Client: How does a binder cover a greasy patch while satisfying the charges around it? My target, Resistin like beta, presents helices rich in leucine, isoleucine and proline, bordered by lysines and acidic residues.

Target: LPFHKMKPTPCSLLIPILLLLLMNAGRTQQSLDAIVDEKIKDAIQSLECNPPPPTRISCTSVTNSGKLSSCPPGTFVTGCACGYGCGSWDIRRETTCHCQCSVVDWTTARCCQLI

Starting minibinder: SFESFVRRLRVAFDYMKRDLRKYLEESDDKEYYISMGKEVLRMLVHLLKSIADDVKDEKIRKRLLEIFEELIRDVSKEFFSEEDFEEFMKILNN

Predicted structure:
Amino acid sequence: LPFHKMKPTPCSLLIPILLLLLMNAGRTQQSLDAIVDEKIKDAIQSLECNPPPPTRISCTSVTNSGKLSSCPPGTFVTGCACGYGCGSWDIRRETTCHCQCSVVDWTTARCCQLI
Amino acid sequence: SFESFVRRLRVAFDYMKRDLRKYLEESDDKEYYISMGKEVLRMLVHLLKSIADDVKDEKIRKRLLEIFEELIRDVSKEFFSEEDFEEFMKILNN
């Protein structure tokens, strides 16, 4: 595979950021989460990239036992869930959910991409 | 939630700074990457303002704007000019 790096554009940097900011509010009416999701989806649809990006958001969940779960190549973490009632997590290297509680039986990463 | 959004936003700014820092280290065309970084931040600032504008709870909106300013100042101090920072803040507070 070629190792020559293509010159990034503002669009190529912004898309992973937009996906990371998705709150995945669903139908739950958490005012801030719903506002953020709406604005992120609007921003994706309004991007004036050349070529225009796909605008459909495709997400899947990846669950592992223990404190870590990683998204596959080409997708980005947009959220984490932790078992054993753990509500404390962080995201490592754009790809990996880390559940921070001392006892955690599973970790789920929510992984999204534009298609 | 407020805490989750802020956590994600801090990560997003860290990604942007790390990527821009790496490009500047690796490239002879530093002006291109500074200009690209400014454009990305400008687009992000417009987005952040749009979010804040729709938040009805005044305490939450004010706290978000304070956090947004902190993040914008931090990245601008590393990569951009005071004039650039003032431009970003003009957008945010418009």

Consultant: It has to match both shape and charge. All structures and binding changes here are computed, and none is confirmed by measurement.

Client: With Y15->D + R18->M + Y23->R, does the binder hold on any differently?

Consultant: Not really; predicted binding is about the same, so the parent sequence stays. Binder position 15 leaves target E94, and position 23 only grazes target P8 and L13. New packing by binder M43 and L44 may compensate.

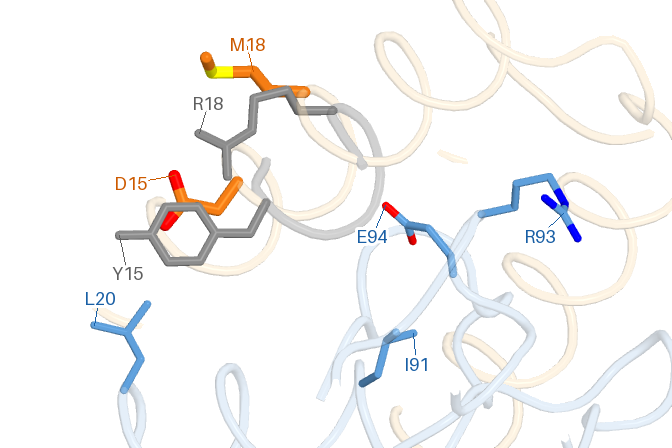
Y15->D + R18->M near target L20, R93 and E94, with old side chains gray, new ones orange and target residues blue. Each close-up shows one of several predicted models, with close polar atoms joined by dashes; the discussion ignores those that don't recur across predictions.

Client: Is F5->W + V11->I + Y23->A + Y33->F stronger, weaker or unchanged?

Consultant: Weaker, by prediction. Binder W5 hydrogen-bonds to the backbone of target L21 but gives up target L32, while position 11 moves from target L20 to the strands. The new contacts apparently don't repay the lost helix packing.

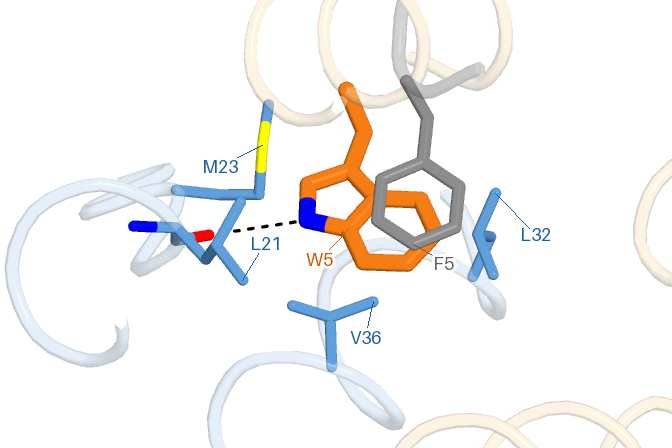
F5->W among target L21, M23, L32 and V36.

Client: Does M16->Q + K17->R + D19->R + R63->E improve complementarity?

Consultant: Yes, predicted binding improves, and this becomes the parent sequence. Binder D19 sits near the like-charged target E94; arginine removes that repulsion and lies against target L13. Binder Q16 settles onto target I17, while positions 17 and 63 make no lasting contact. Charge relief plausibly helps, though no substitution is isolated.

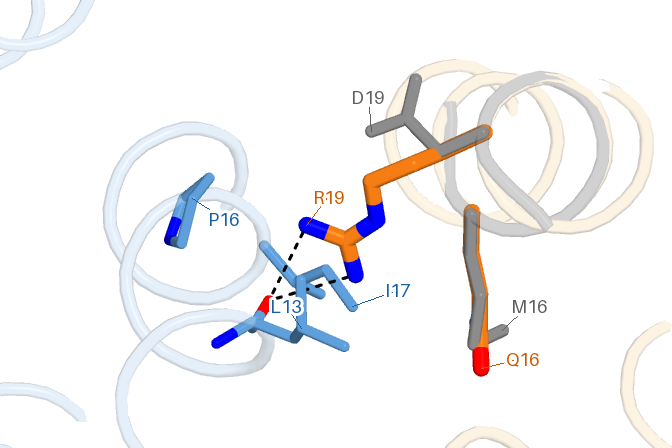
D19->R + M16->Q near target L13, P16 and I17, with the old binder overlaid on the new pose.

Client: Does L9->I + R19->K + I51->Y change its hold?

Consultant: Yes, its modelled hold is far weaker. Binder positions 9 and 19 keep their partners, but position 51 loses target K39, and binder F2 and F5 lose target L32. Tyrosine may be too bulky to fit against that helix.

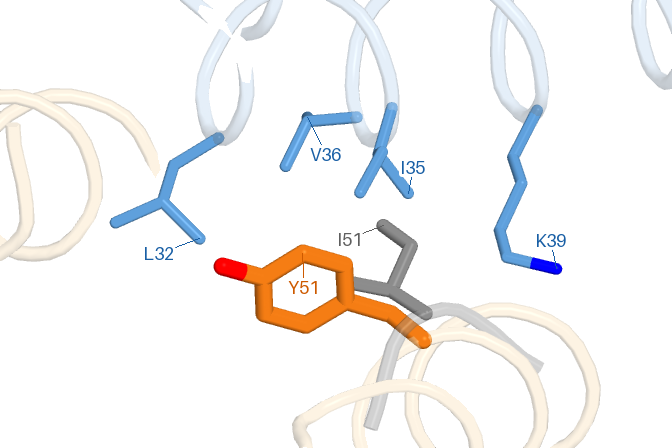
I51->Y beside target L32, I35, V36 and K39.

Client: How would you class S1->H + L44->Y + D54->Y + K56->T?

Consultant: As far weaker in prediction, with no reliable pose. The mutant removes binder D54's salt bridge to target K39 and enlarges the side chain facing target I17. Either could matter.

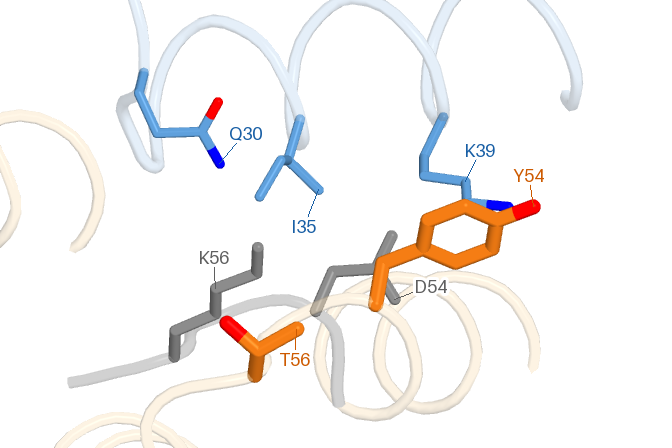
D54->Y + K56->T near target Q30, I35 and K39.

Client: Does Y15->R + R19->L + L47->Y + I51->R fit better?

Consultant: No, computed binding is far worse, and the pose is uncertain. In the parent sequence, Y15 covers target P16, I17, L20 and F76, while binder I51 meets target V36 and K39. Arginines probably suit these largely nonpolar surroundings poorly.

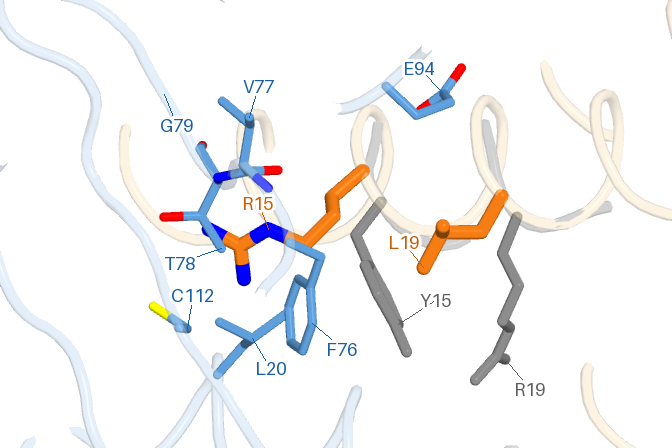
Y15->R + R19->L overlaid on the earlier pose, near target L20, F76 and E94.

Client: What happens to the grip with R19->L + Y32->A + Y33->E + L47->R?

Consultant: It is predicted to weaken sharply, leaving no dependable placement. The binder tyrosines resting on target P8 are gone, and binder R47 would put positive charge beside target K39. Both are plausible causes.

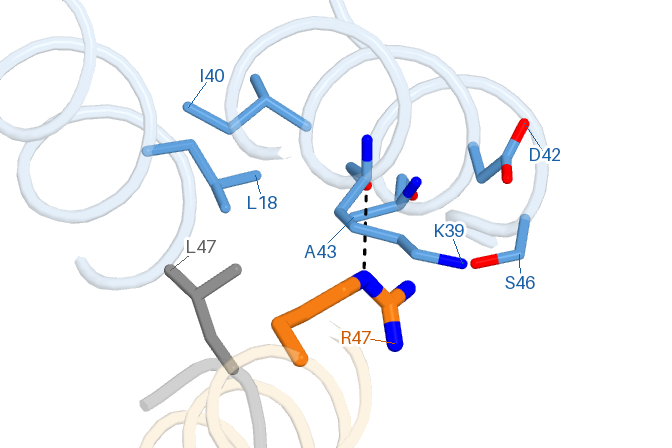
L47->R near target K39, I40 and A43.

Client: Stronger, weaker or no change for Y15->F + D29->E + L44->M?

Consultant: No appreciable predicted change, so the parent sequence stays. Binder F15 still covers target P16, I17 and L20, binder E29 keeps the salt bridge to target K7, and binder M44 retains target I17. Similar chemistry seems sufficient.

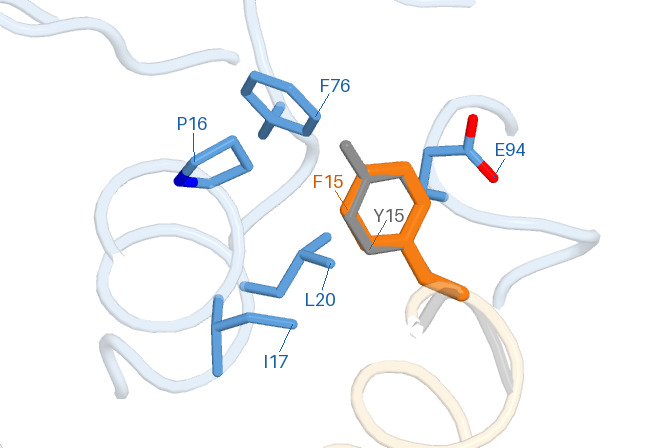
Y15->F near target P16, I17 and L20, with the old binder overlaid on the new pose.

Client: Does I67->T + F68->Y + E86->K improve the interface?

Consultant: Yes, modelled binding improves, making this the new parent sequence. None of these positions touches the target consistently. Binder V11 regains target L20 while some other packing is lost, so the contacts don't clearly explain the gain.

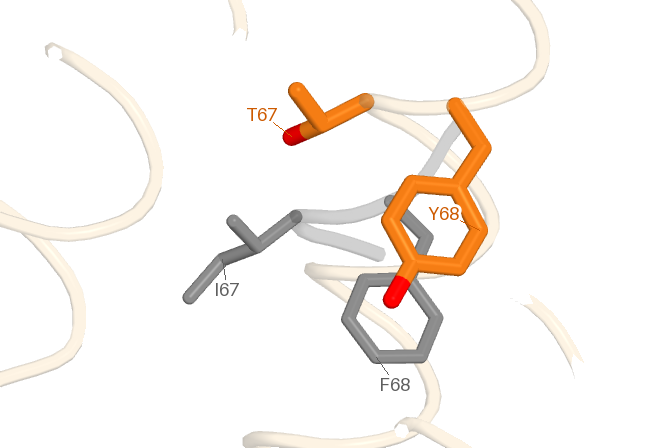
I67->T + F68->Y, with no target residue close enough to draw.

Client: Does R7->S + Q16->F + V40->T hold on differently?

Consultant: Yes, it is expected to lose hold. Binder S7 no longer reaches target W89, and binder T40 loses target P10 while bringing a hydroxyl among leucines. Binder F16 adds target L13, apparently not enough to compensate.

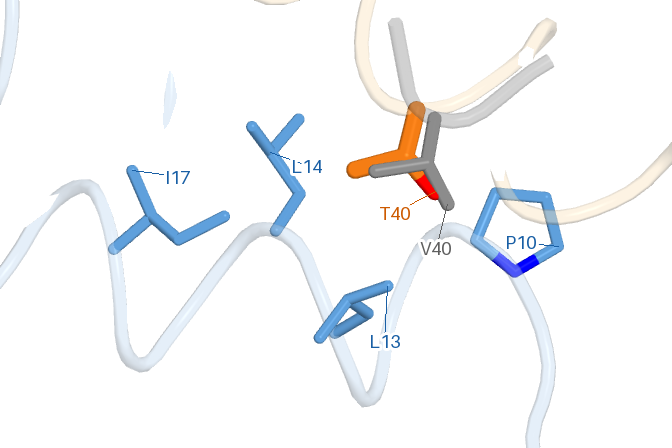
V40->T beside target P10, L13 and L14.

Client: Where does F2->Y + R7->I + Y15->H fall?

Consultant: Among the weaker predicted binders. Binder Y2 gains packing on target L32, but position 7 loses target W89, and binder H15 keeps only target L20 from tyrosine's broad footprint. The smaller, more polar ring probably covers that patch poorly.

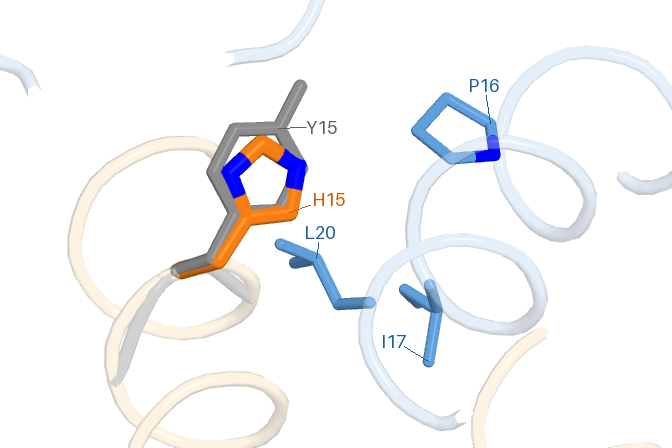
Y15->H near target P16, I17 and L20, with the old binder overlaid on the new pose.

Client: Is R8->S + V11->L + D54->N a better match?

Consultant: No, predicted binding worsens greatly. Binder R8's hydrogen bonds to the backbone of target L22 and T78 give way to a serine bond with target N24. Binder L11 leaves target L20 and I91, and neutralizing position 54 removes the salt bridge to target K39. All could contribute.

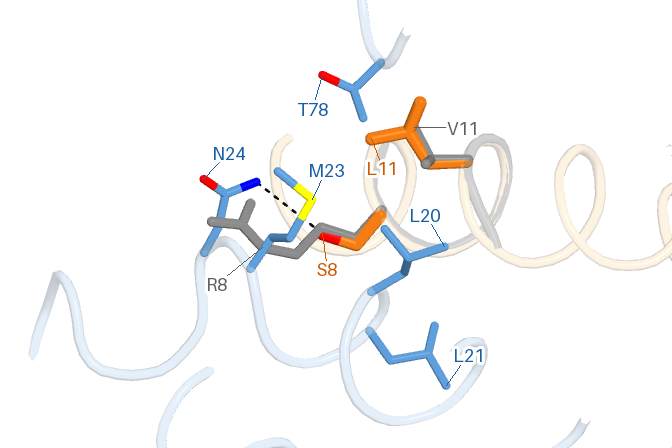
R8->S + V11->L near target L20, N24 and T78, with the old binder overlaid on the new pose.

Client: Would S4->A + D29->A + V40->I alter the hold?

Consultant: Yes, the computed hold weakens. Binder A29 cannot form the salt bridge to target K7, and binder I40 loses target L14 despite being larger. Position 4 only brushes the target either way, so it seems a less likely cause.

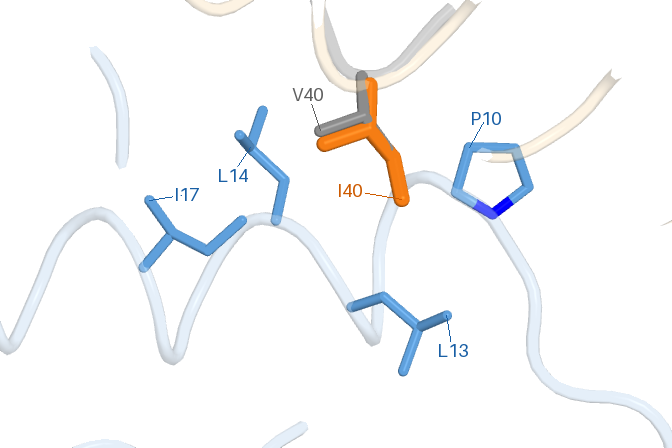
V40->I beside target P10, L13 and L14.

Client: Which bin takes Q16->R + R18->A + D29->E?

Consultant: Much weaker, as modelled. Binder positions 16 and 29 keep their partners, but position 18 loses the salt bridge it makes to target E94 in this parent sequence. That loss, or new charge against target I17, may be responsible, since D29->E is tolerated in an earlier mutant.

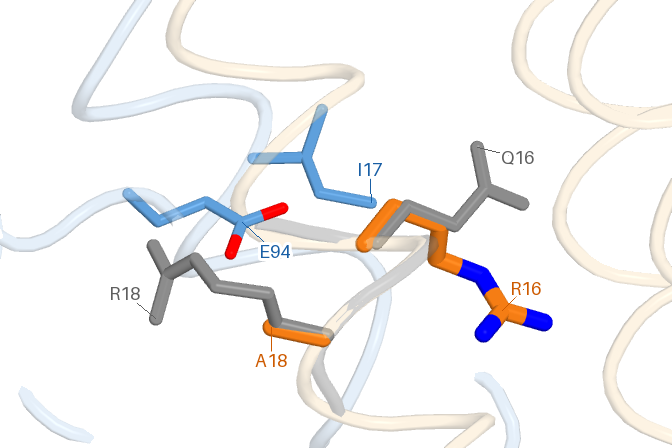
R18->A + Q16->R near target I17 and E94, with the old binder overlaid on the new pose.

Client: Does S4->N + F5->W + E39->L improve the fit?

Consultant: No, predicted binding falls steeply. Binder N4 gains target M23 and binder L39 keeps target P10, but tryptophan again loses target L32, and binder R8 slips from target L21 and T78. The larger ring may displace its neighbours.

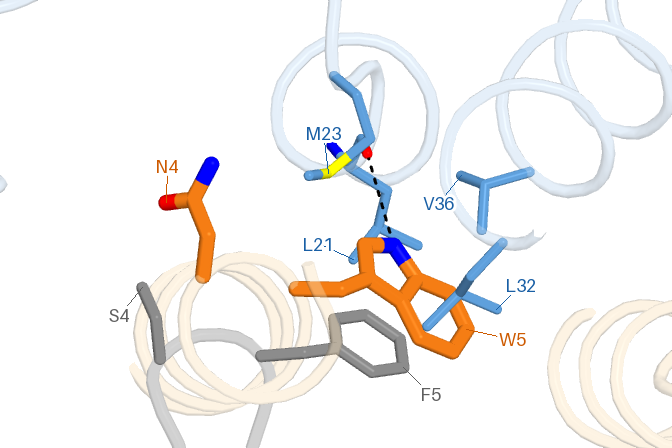
F5->W + S4->N among target L21, M23, L32 and V36.

Client: Does the grip change with R18->S + Y32->F + D54->N + L64->A?

Consultant: Yes, it is predicted to loosen greatly. The salt bridges to target E94 and K39 disappear. Binder F32 still rests on target K7 but lacks the hydroxyl to bond with the backbone of target P8. These polar links probably matter collectively.

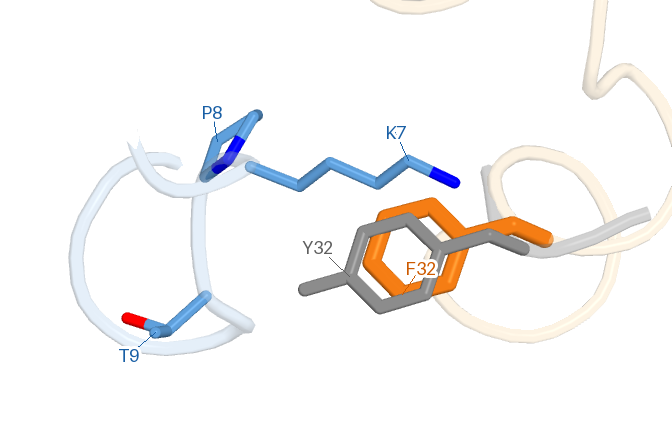
Y32->F beside target K7, P8 and T9.

Client: Stronger, weaker or the same for R7->A + Y15->F + V40->A?

Consultant: Weaker, in the model. The alanines lose target W89 and L14 respectively, and binder F15 covers less than tyrosine. Since Y15->F is tolerated earlier, the shortened side chains are likelier causes.

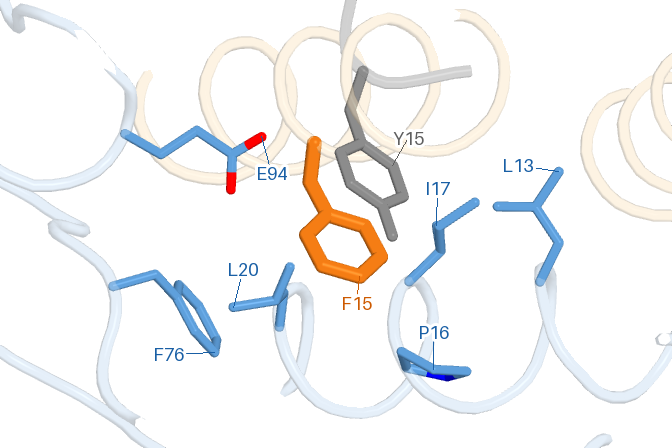
Y15->F among target P16, I17, L20 and F76.

Client: Is L9->A + A12->L + R19->Q + Y32->K more complementary?

Consultant: No, computed binding is much worse. Binder L12 adds target I17, but positions 9 and 19 withdraw from target L21 and L13. Binder K32 loses target K7 and P8, and binder D29's salt bridge goes too, perhaps because the lysines repel each other.

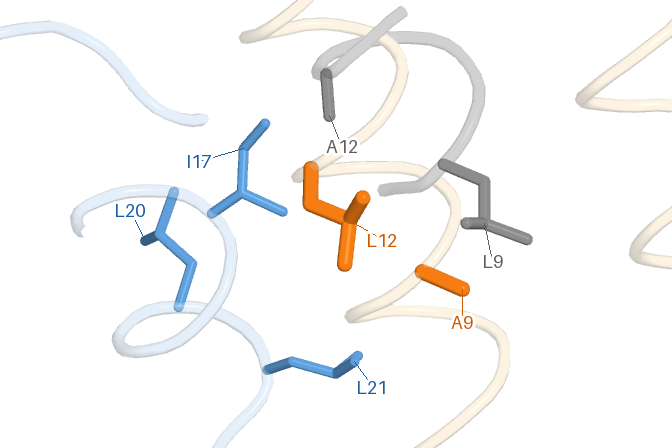
A12->L + L9->A near target I17, L20 and L21.

Client: And does R7->K + Q16->F + R18->N + Y23->E hold differently?

Consultant: Yes, its predicted hold weakens. Binder K7 keeps target W89, binder E23 keeps target P8, and binder F16 adds target L13. However, binder N18 loses target R93 and E94, and binder Y15 loses target F76, which may explain the decline.

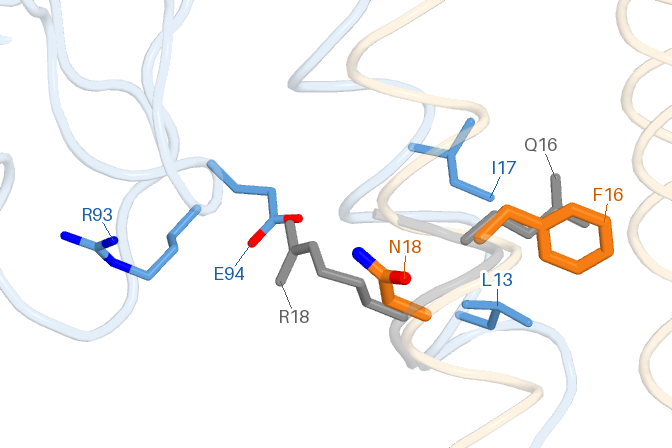
Q16->F + R18->N near target L13, I17, R93 and E94.

Client: Which design comes out best?

Consultant: The one carrying M16->Q + K17->R + D19->R + R63->E and I67->T + F68->Y + E86->K. It is predicted to be far better than the start, with a confidently modelled interface.

Final sequence: SFESFVRRLRVAFDYQRRRLRKYLEESDDKEYYISMGKEVLRMLVHLLKSIADDVKDEKIRKELLETYEELIRDVSKEFFSEEDFKEFMKILNN

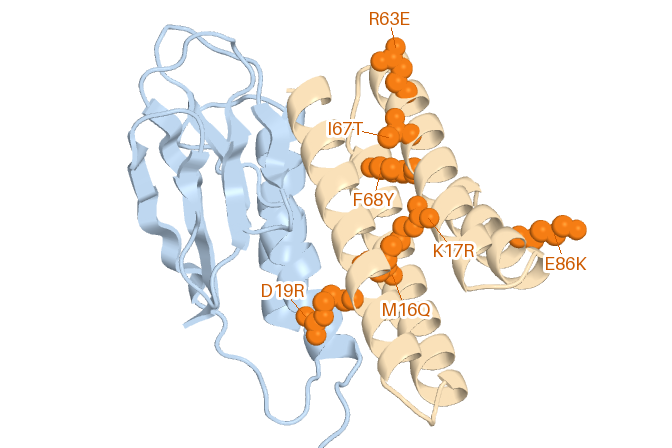
The final complex, with the target pale blue, the binder pale orange and side chains that differ from the start as orange spheres.

Client: So what does this target want from a binder?

Consultant: The predictions favor closely fitted nonpolar packing with polar anchors around it, although grouped substitutions make each position's role an inference. On the binder's first helix, that means phenylalanine at 5, compact aliphatic residues at 9 and 11, and tyrosine or phenylalanine at 15. Long, basic binder side chains reach further: R7 to target W89, R8 to the target backbone, R18 to target E94 and R19 to target L13.

Along the binder's second helix and the preceding loop, they favor Y32 with its hydroxyl, nonpolar V40, L47 and I51, and acids at 29 and 54 facing target K7 and K39. They disfavor extra bulk at binder positions 5 and 51, shortened anchors, charge against the greasy patch, and like charges facing each other at its rim.